Variants of a nanobody designed against cell division protein SepF

The target was cell division protein SepF from Eubacteriales, with the sequence: MEDNLDWEEPLTLEDVADLPRYQAESFSDAPELIQWVRKEEPFVLSVEDMPSEISRRIVDFLCGAVFLAGGRIRRLTMDHFLITPPED

The starting nanobody, numbered sequentially along its chain, was: ELQLVESGGGLVQAGGSLTVSCAASGRPLSDYSTGWSRQAPGKERELVAGILQGGSLLYADTVKGRFTISRDNAKNTLYLQMNSLKPEDTAMYYCAAVEMDDEGISSGYWGQGTQVTVSG

Here is the predicted structure of the unmutated complex.
Amino acid sequence: MEDNLDWEEPLTLEDVADLPRYQAESFSDAPELIQWVRKEEPFVLSVEDMPSEISRRIVDFLCGAVFLAGGRIRRLTMDHFLITPPED
Amino acid sequence: ELQLVESGGGLVQAGGSLTVSCAASGRPLSDYSTGWSRQAPGKERELVAGILQGGSLLYADTVKGRFTISRDNAKNTLYLQMNSLKPEDTAMYYCAAVEMDDEGISSGYWGQGTQVTVSG
């Protein structure tokens, strides 16, 4: 029996190269990231230069904030995430 | 699978107080970022308050100082204490829980909502 997964072609970092990009450096970036979420505009979060334990914390934080605001977050690469606002 | 059930909504006069609750079953709420959002008729759903992973608290500017979010891990229940209620707080209030797995795929759960109506 086939799996019931609905596949969409994944977005790459190149596909969203024109979006604003936020380079996070530490968990102290969280308040500013919330302001970016509140703008309700799509953007890319980069955690490329962060230790993995810190990047996991900030991504988990942002995932919660974005979901509660009605938006979506998805991973594009090991270190990049796309945040999109509510569809309305 | 996590299940969320809101309760405690009702009709309250402006200036009054009300607490809504969200009982969870299936997994501990402490494993998730949790919170409350609300939606008034004809409006977009908006964030109200959250207890995010790591314990960080988040409040919408429109409710800051009036609403308090809390979680009782022993009862696996999330609360929203609402004070100094205004007619513009009238909405369906939804409990939510979300996690992200190691592959970057988020899983989110919403309850069915509980109606809060503020008169006057």
């Amino acid at each position: 029996m086939e799996d019931n997964l609905d596949w969409e072609e994944p977005l790459t970092l190149e596909d969203v190269a024109d979006l604003p990009r936020y380079q996070a450096e530490s968990f102290s970036d969280a308040p500013e990231l919330i302001q970016w979420v509140r703008k309700e505009e799509p953007f890319v979060l980069s955690v490329e230069d962060m230790p993995s334990e810190i990047s996991r914390r900030i991504v988990d934080f942002l995932c919660g904030a974005v979901f509660l605001a009605g938006g979506r977050i998805r991973r594009l690469t090991m270190d990049h995430f796309l945040i999109t606002p509510p569809e309305d | 699978e996590l299940q969320l059930v809101e309760s405690g909504g009702g009709l309250v006069q402006a200036g009054g107080s009300l607490t809504v609750s969200c009982a969870a079953s299936g997994r501990p709420l402490s494993d998730y970022s949790t919170g409350w959002s609300r939606q008034a008729p004809g409006k977009e759903r908006e964030l109200v308050a959250g207890i995010l992973q790591g314990g960080s608290l988040l409040y919408a500017d429109t409710v800051k100082g009036r609403f308090t979010i809390s979680r009782d891990n022993a009862k696996n229940t999330l609360y929203l204490q609402m004070n100094s209620l205004k007619p513009e707080d009238t909405a369906m209030y939804y409990c939510a829980a979300v996690e992200m797995d190691d592959e970057g795929i988020s899983s989110g759960y919403w309850g069915q909502g509980t109606q809060v109506t503020v008169s006057g």

All structures and binding outcomes were computed predictions, with no experimental support.

The first design carried tryptophan in place of Ala96, a CDR3 residue that rested against the target's Phe67. Its predicted affinity was far lower than that of the starting nanobody. No reliable complex was obtained, probably because an indole ring could not fit where a methyl group had met the target helix.

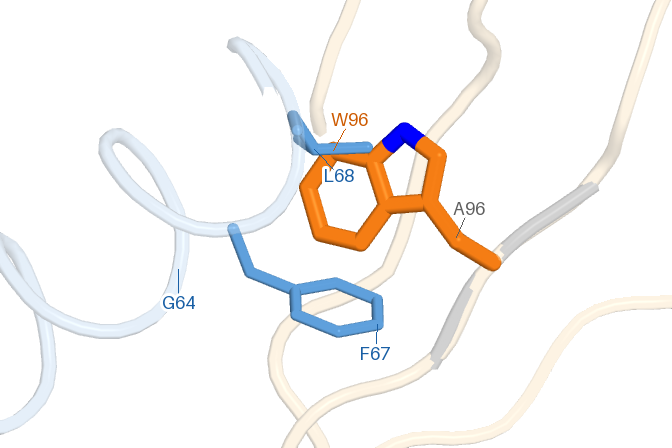
Tryptophan (orange) in place of Ala96 (gray), laid onto the earlier pose, with target residues Gly64, Phe67 and Leu68 (blue). These views use one predicted model apiece and draw its polar contacts as dashes; the text goes by what most predictions agree on, which may be fewer bonds.

Asparagine in place of Gly35 in CDR1 was combined with valine in place of Tyr109 in CDR3. The old residues grazed the target's Leu68 and Phe67, respectively. Once both edits were introduced, the modelled interaction weakened sharply. The binder had no dependable placement. Crowding at position 35 was plausible, but the two effects could not be separated.

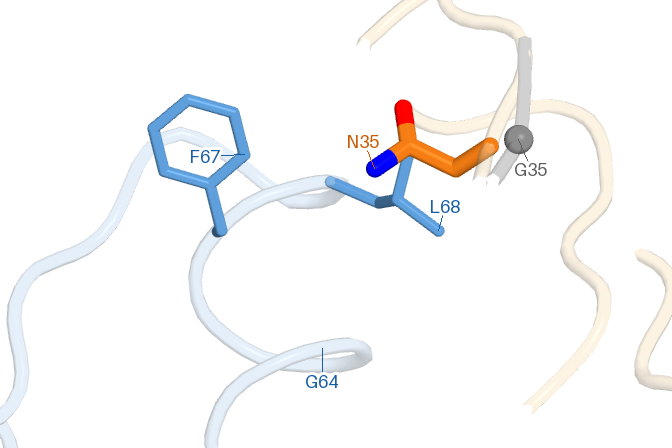
Asparagine in place of Gly35, laid onto the earlier pose, with target Gly64, Phe67 and Leu68.

Asparagine was put in place of Glu103, a CDR3 residue in slight contact with the target's Arg75. With this edit, the nanobody was predicted to be an essentially unchanged partner, and the starting design was kept. Asn103 formed a hydrogen bond with Arg75, backbone to backbone, and binder Asp102 also bonded to that arginine. Binder Ile105 gained target Phe67, while binder Met100 exchanged target Ile73 for Asp60. The loop apparently rearranged without net benefit.

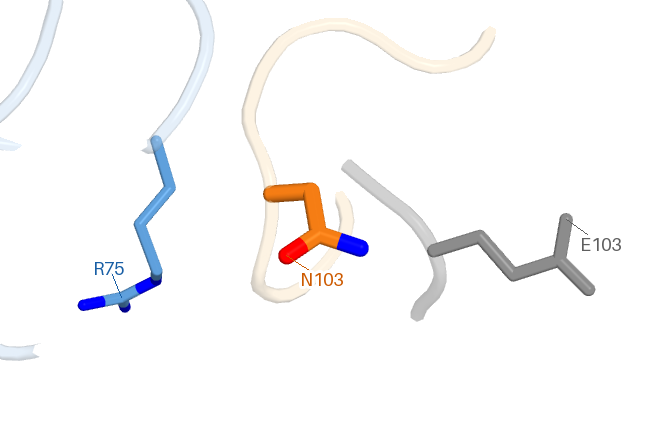
Asparagine in place of Glu103, with the old binder laid onto the new pose beside target Arg75.

The next design had glycine in place of Leu58, which lay in CDR2 against the target's Ile34 and Ala65. Its computed affinity was far below that of the best design so far, and its position on the target was uncertain. Glycine presumably removed a hydrophobic contact spanning two target helices and may also have loosened the binder's backbone.

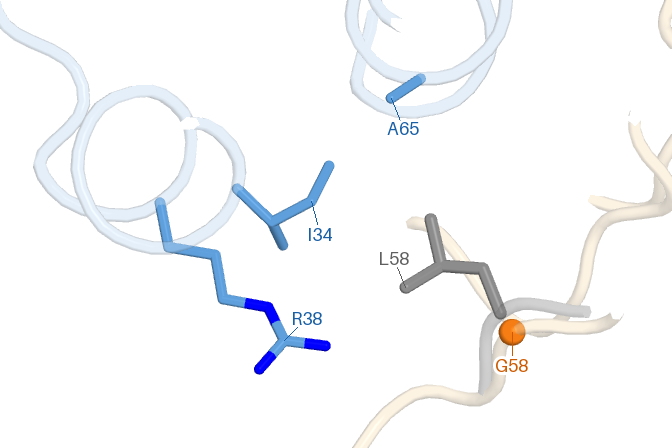
Glycine in place of Leu58, laid onto the earlier pose, with target Ile34, Arg38 and Ala65.

Tyrosine was tried in place of Leu52, a CDR2 residue seated on the target's Phe61 and Gly64. Once it was introduced, the predicted interaction weakened greatly. No trustworthy complex emerged. One possible reason was the cost of burying a hydroxyl group against a nonpolar surface without a hydrogen-bonding partner.

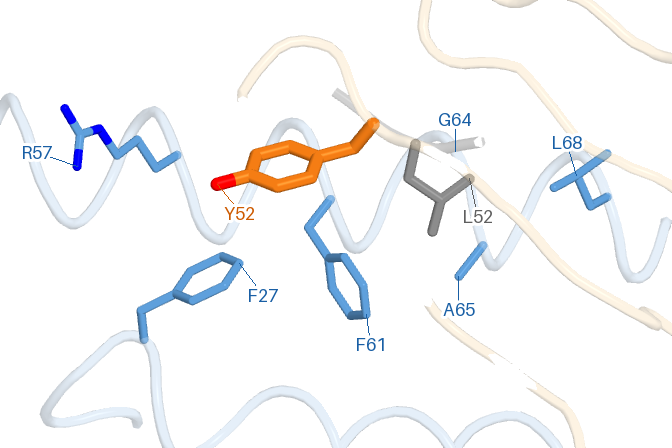
Tyrosine in place of Leu52, with target Phe27, Arg57, Phe61, Gly64, Ala65 and Leu68.

Aspartate in place of Ser33 was paired with arginine in place of Leu58. The CDR1 serine brushed the target's Asp60 and Gly64, and the leucine covered its Ile34 and Ala65. With these edits built in, the nanobody was expected to be a much looser partner. It could not be placed with confidence. Either repulsion from Asp60 or a charge on the leucine's hydrophobic patch could have been responsible.

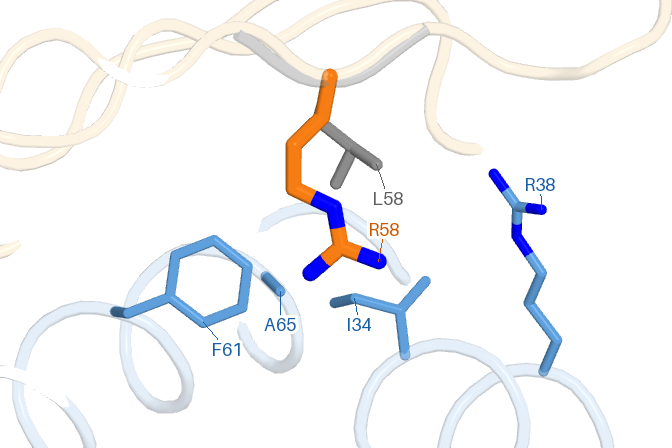
Arginine in place of Leu58, laid onto the earlier pose, with target Ile34, Arg38, Phe61 and Ala65.

Leucine was put in place of Tyr109, at the edge of the CDR3 contact with the target's Phe67. Predicted affinity was about the same as for the best design so far, and the edit was not retained. Leucine likewise only grazed Phe67, while binder Val98 added contact with target Gly64. The tyrosine ring therefore seemed to contribute little.

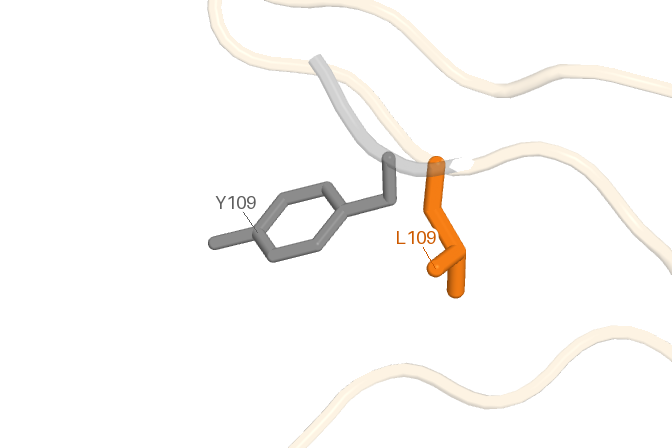
Leucine in place of Tyr109, with no target residue near enough to be drawn.

Phenylalanine was tried in place of Leu52, the CDR2 contact with the target's Phe61 and Gly64. Once it was introduced, the modelled interaction strengthened greatly, and this became the best design so far. Phe52 kept both contacts and extended to target Ala65 and Leu68. In CDR3, Met100 reached target Phe81, and Asp102 and Glu103 gained backbone hydrogen bonds with target Arg75. The flat ring probably filled the shallow space that glycine and alanine left on the target helix. Since tyrosine differs only by a hydroxyl, that group was the likely cause of its opposite result.

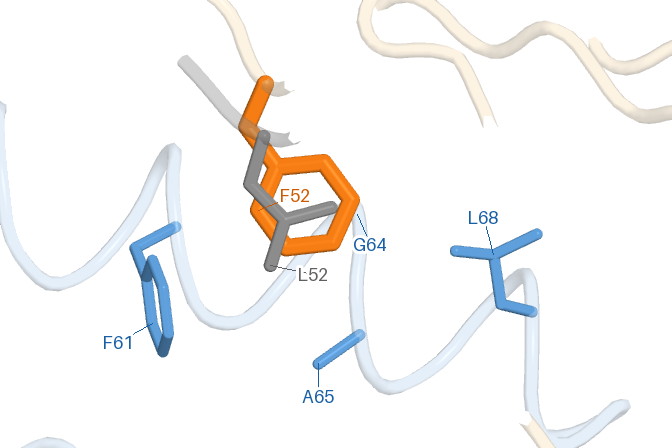
Phenylalanine in place of Leu52, with target Phe61, Gly64, Ala65 and Leu68.

With Phe52 retained, tyrosine was put in place of Val98, a CDR3 residue lying against the target's Cys63 and Phe67. The edit was predicted to make the nanobody a far looser partner. No binding arrangement was well supported, suggesting that a site suited to compact valine could not take a large ring with a polar tip.

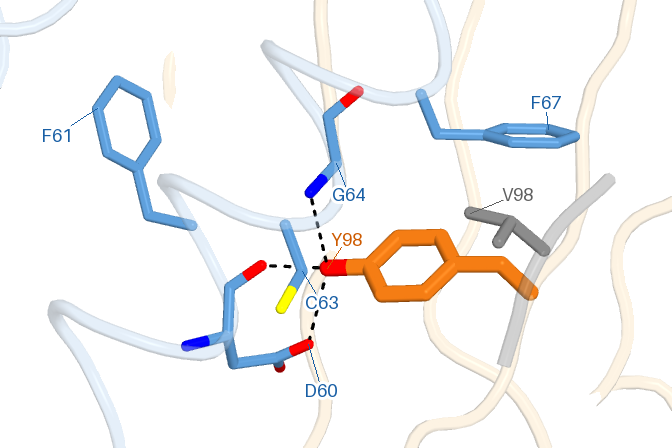
Tyrosine in place of Val98, with target Asp60, Phe61, Cys63, Gly64 and Phe67.

Another design had glutamine in place of Gly104, where CDR3 skimmed the target's Ile73 and Arg74. Its computed affinity was much lower than that of the best design so far. Gln104 made no lasting contact. Binder Met100 left target Val59 and Phe81 for Asp60, and binder Asp102 lost its hydrogen bond to target Arg75. Gains elsewhere, including a salt bridge from binder Glu46 to target Arg38, did not compensate. Glycine may have permitted a loop shape that held Met100 on its hydrophobic patch.

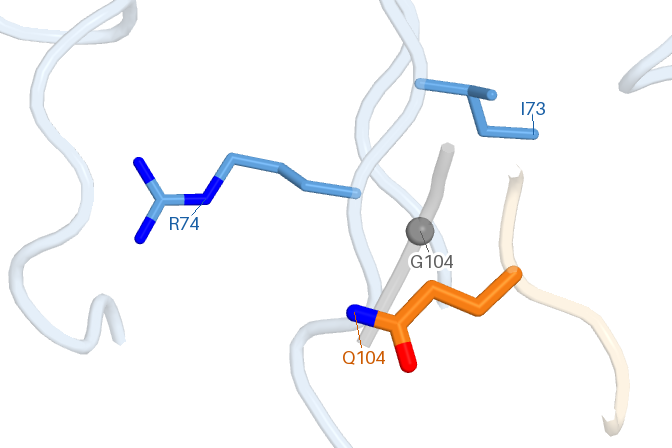
Glutamine in place of Gly104, with target Ile73 and Arg74.

Tyrosine was put in place of Ser33, the CDR1 residue lightly touching the target's Asp60 and Gly64. Once this edit was made, the predicted interaction weakened severely. The complex was poorly defined, and the likeliest explanation was too little room between CDR1 and the target helix.

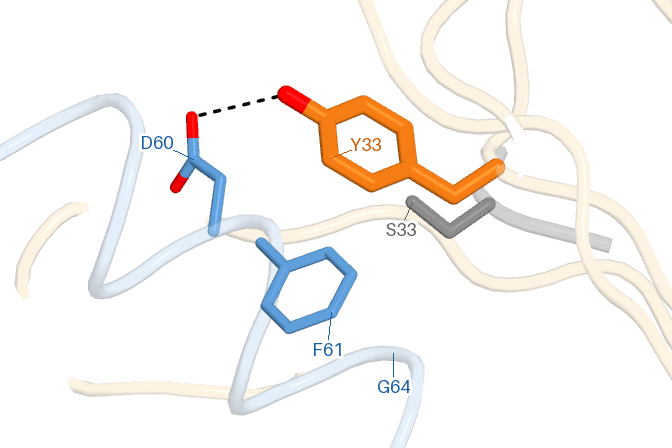
Tyrosine in place of Ser33, with target Asp60, Phe61 and Gly64.

Valine was tried in place of Ser106, a CDR3 residue without a consistent target contact. With valine built in, the nanobody was predicted to be a tighter partner and became the best design so far. Val106 settled against target Cys63, and binder Asp102 formed a salt bridge with target Arg56. Both backbone hydrogen bonds to target Arg75 were lost, as was the contact of binder Ile105 with target Phe67. The new nonpolar contact and charge pair apparently outweighed these losses.

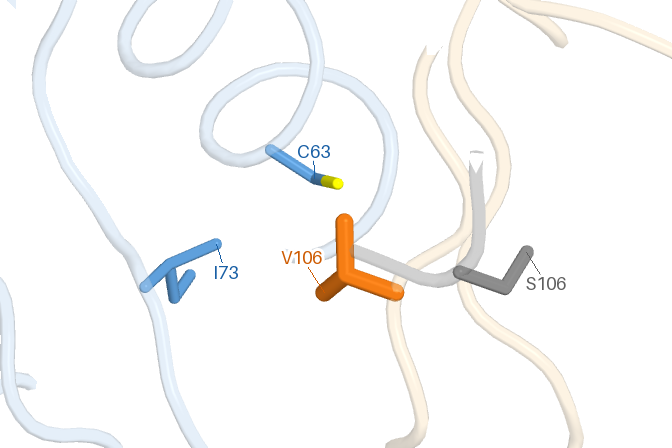
Valine in place of Ser106, with target Cys63 and Ile73.

In the design carrying Phe52 and Val106, threonine was put in place of Ser33, which still brushed the target's Asp60 and Gly64. Predicted affinity was lower than for the best design so far. Thr33 made firmer contact with Gly64, but binder Leu47, Phe52 and Leu58 lost their packing against target Ala65, Leu68 and Phe61, respectively. Even one added methyl group seemed to prop the surfaces apart, consistent with the larger penalty for tyrosine.

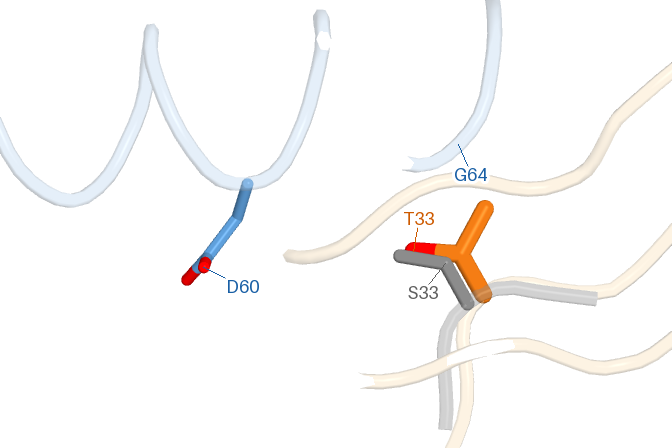
Threonine in place of Ser33, with target Asp60 and Gly64.

Leucine in place of Gln53 in CDR2 was combined with arginine in place of Glu99 in CDR3. The old residues made marginal contact with the target's Asp60 and Cys63, respectively. Once both were introduced, the modelled interaction strengthened, and the pair was carried forward. Leu53 lay closely against Asp60, Arg99 still only grazed Cys63, and binder Met100 lost contact with that cysteine. Closer packing at position 53 or a charge better suited to this acidic target could have helped, but neither edit was tested alone.

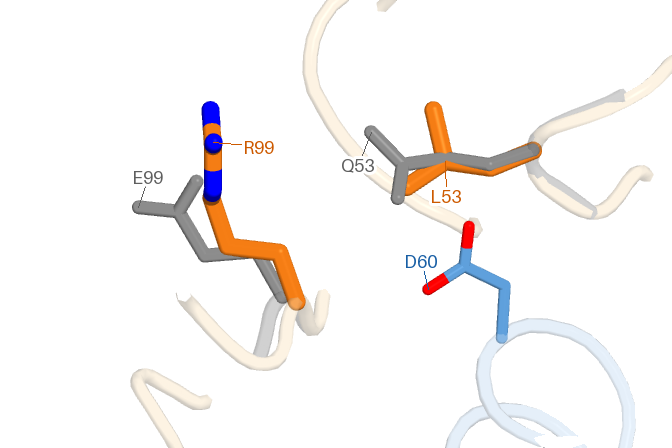
Leucine in place of Gln53 and arginine in place of Glu99, with target Asp60.

Proline in place of Ala97 was paired with asparagine in place of Gly108. Both old residues lay in CDR3 and only just reached the target's Phe67. With these edits, the nanobody was expected to be a far looser partner. No convincing complex was found. Proline could have disrupted the strand entering the loop, or asparagine could have crowded its return, and their effects remained unresolved.

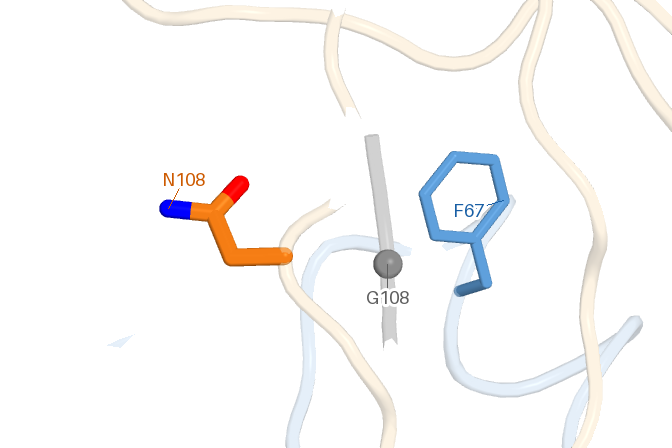
Asparagine in place of Gly108, with target Phe67.

Valine was put in place of Met100, which extended from CDR3 to the target's Val59, Ile73 and Phe81. The variant's computed affinity was lower than that of the best design so far. Val100 gave up all three contacts for target Cys63, although binder Val106 picked up Ile73. The short, branched side chain probably could not reach as far into this hydrophobic patch as flexible methionine.

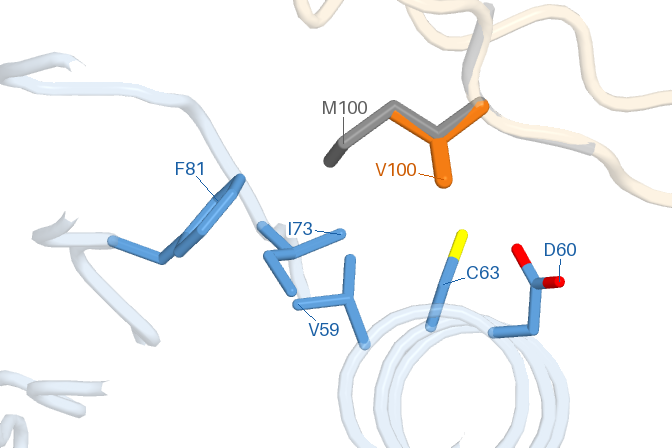
Valine in place of Met100, with target Val59, Asp60, Cys63, Ile73 and Phe81.

Arginine was tried in place of Gly35, the CDR1 residue just within reach of the target's Leu68. Once it was introduced, the predicted interaction weakened sharply. The binder's placement became unreliable. A long, charged side chain was probably unsuited to this close, nonpolar approach, and lack of room would also fit the earlier design containing asparagine here.

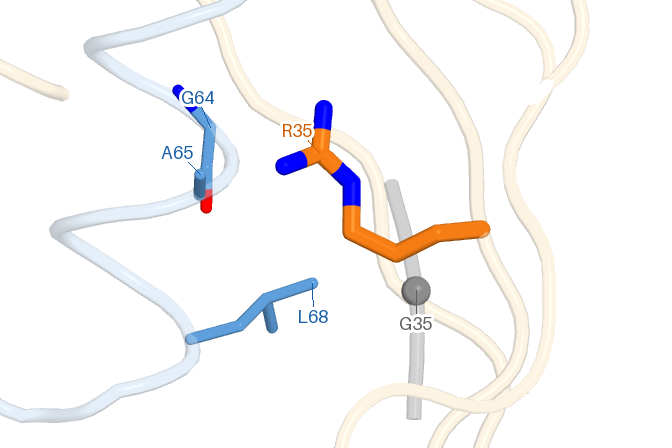
Arginine in place of Gly35, with target Gly64, Ala65 and Leu68.

Threonine was put in place of Arg99, which lay in CDR3 in slight contact with the target's Cys63. With this edit, the nanobody was predicted to be much the same partner, and arginine was kept. Thr99 touched Cys63 just as lightly. A positive charge here thus seemed unnecessary, leaving Leu53, the removal of Glu99, or both as the likely source of the earlier gain.

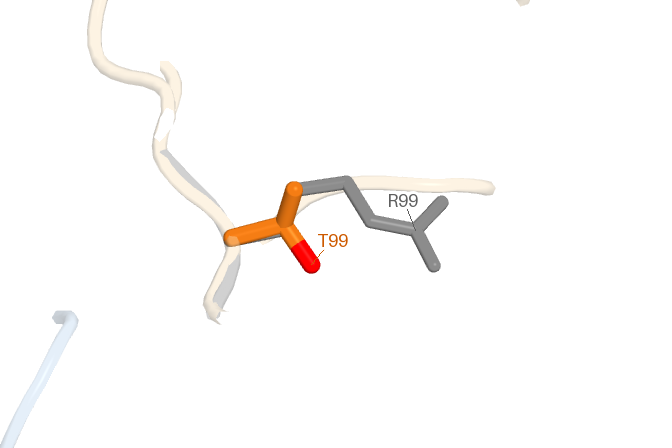
Threonine in place of Arg99, with no target residue near enough to be drawn.

The best design overall carried phenylalanine in place of Leu52, leucine in place of Gln53, arginine in place of Glu99 and valine in place of Ser106. It was predicted to bind far better than the start, through a confidently modelled interface, and its sequence was: ELQLVESGGGLVQAGGSLTVSCAASGRPLSDYSTGWSRQAPGKERELVAGIFLGGSLLYADTVKGRFTISRDNAKNTLYLQMNSLKPEDTAMYYCAAVRMDDEGIVSGYWGQGTQVTVSG

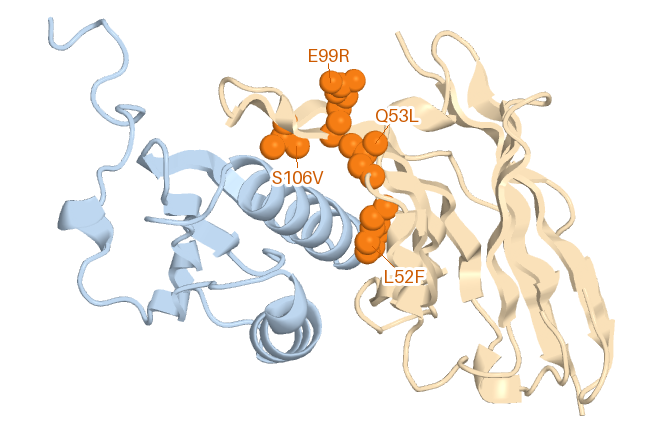
The final complex, with the target in pale blue, the binder in pale orange and side chains differing from the start as orange spheres.

Overall, the predictions favored a closely fitted hydrophobic surface along the target helix bearing Phe61, Cys63, Gly64, Ala65, Phe67 and Leu68. On the binder, this meant an aromatic ring without a hydroxyl at position 52, compact nonpolar residues at 96 and 98, leucine at 58 against target Ile34, and a long, flexible hydrophobic side chain at 100 to reach target Val59, Ile73 and Phe81. Valine was preferred to serine at 106, whereas leucine at 53 was supported only as part of a pair. The binder's framework supplied further contacts that were never varied: Leu47 and Trp110 flanked target Leu68, Ser37 bonded to its backbone, and Asp61 formed a salt bridge with target Arg38.

The predictions also favored keeping the binder's Ser33, Gly35 and Gly104 small, while positions 99, 103 and 109 tolerated the single edits tried. They disfavored added bulk where the surfaces already met closely, polar groups on the hydrophobic face, and shorter side chains at binder positions 58 and 100.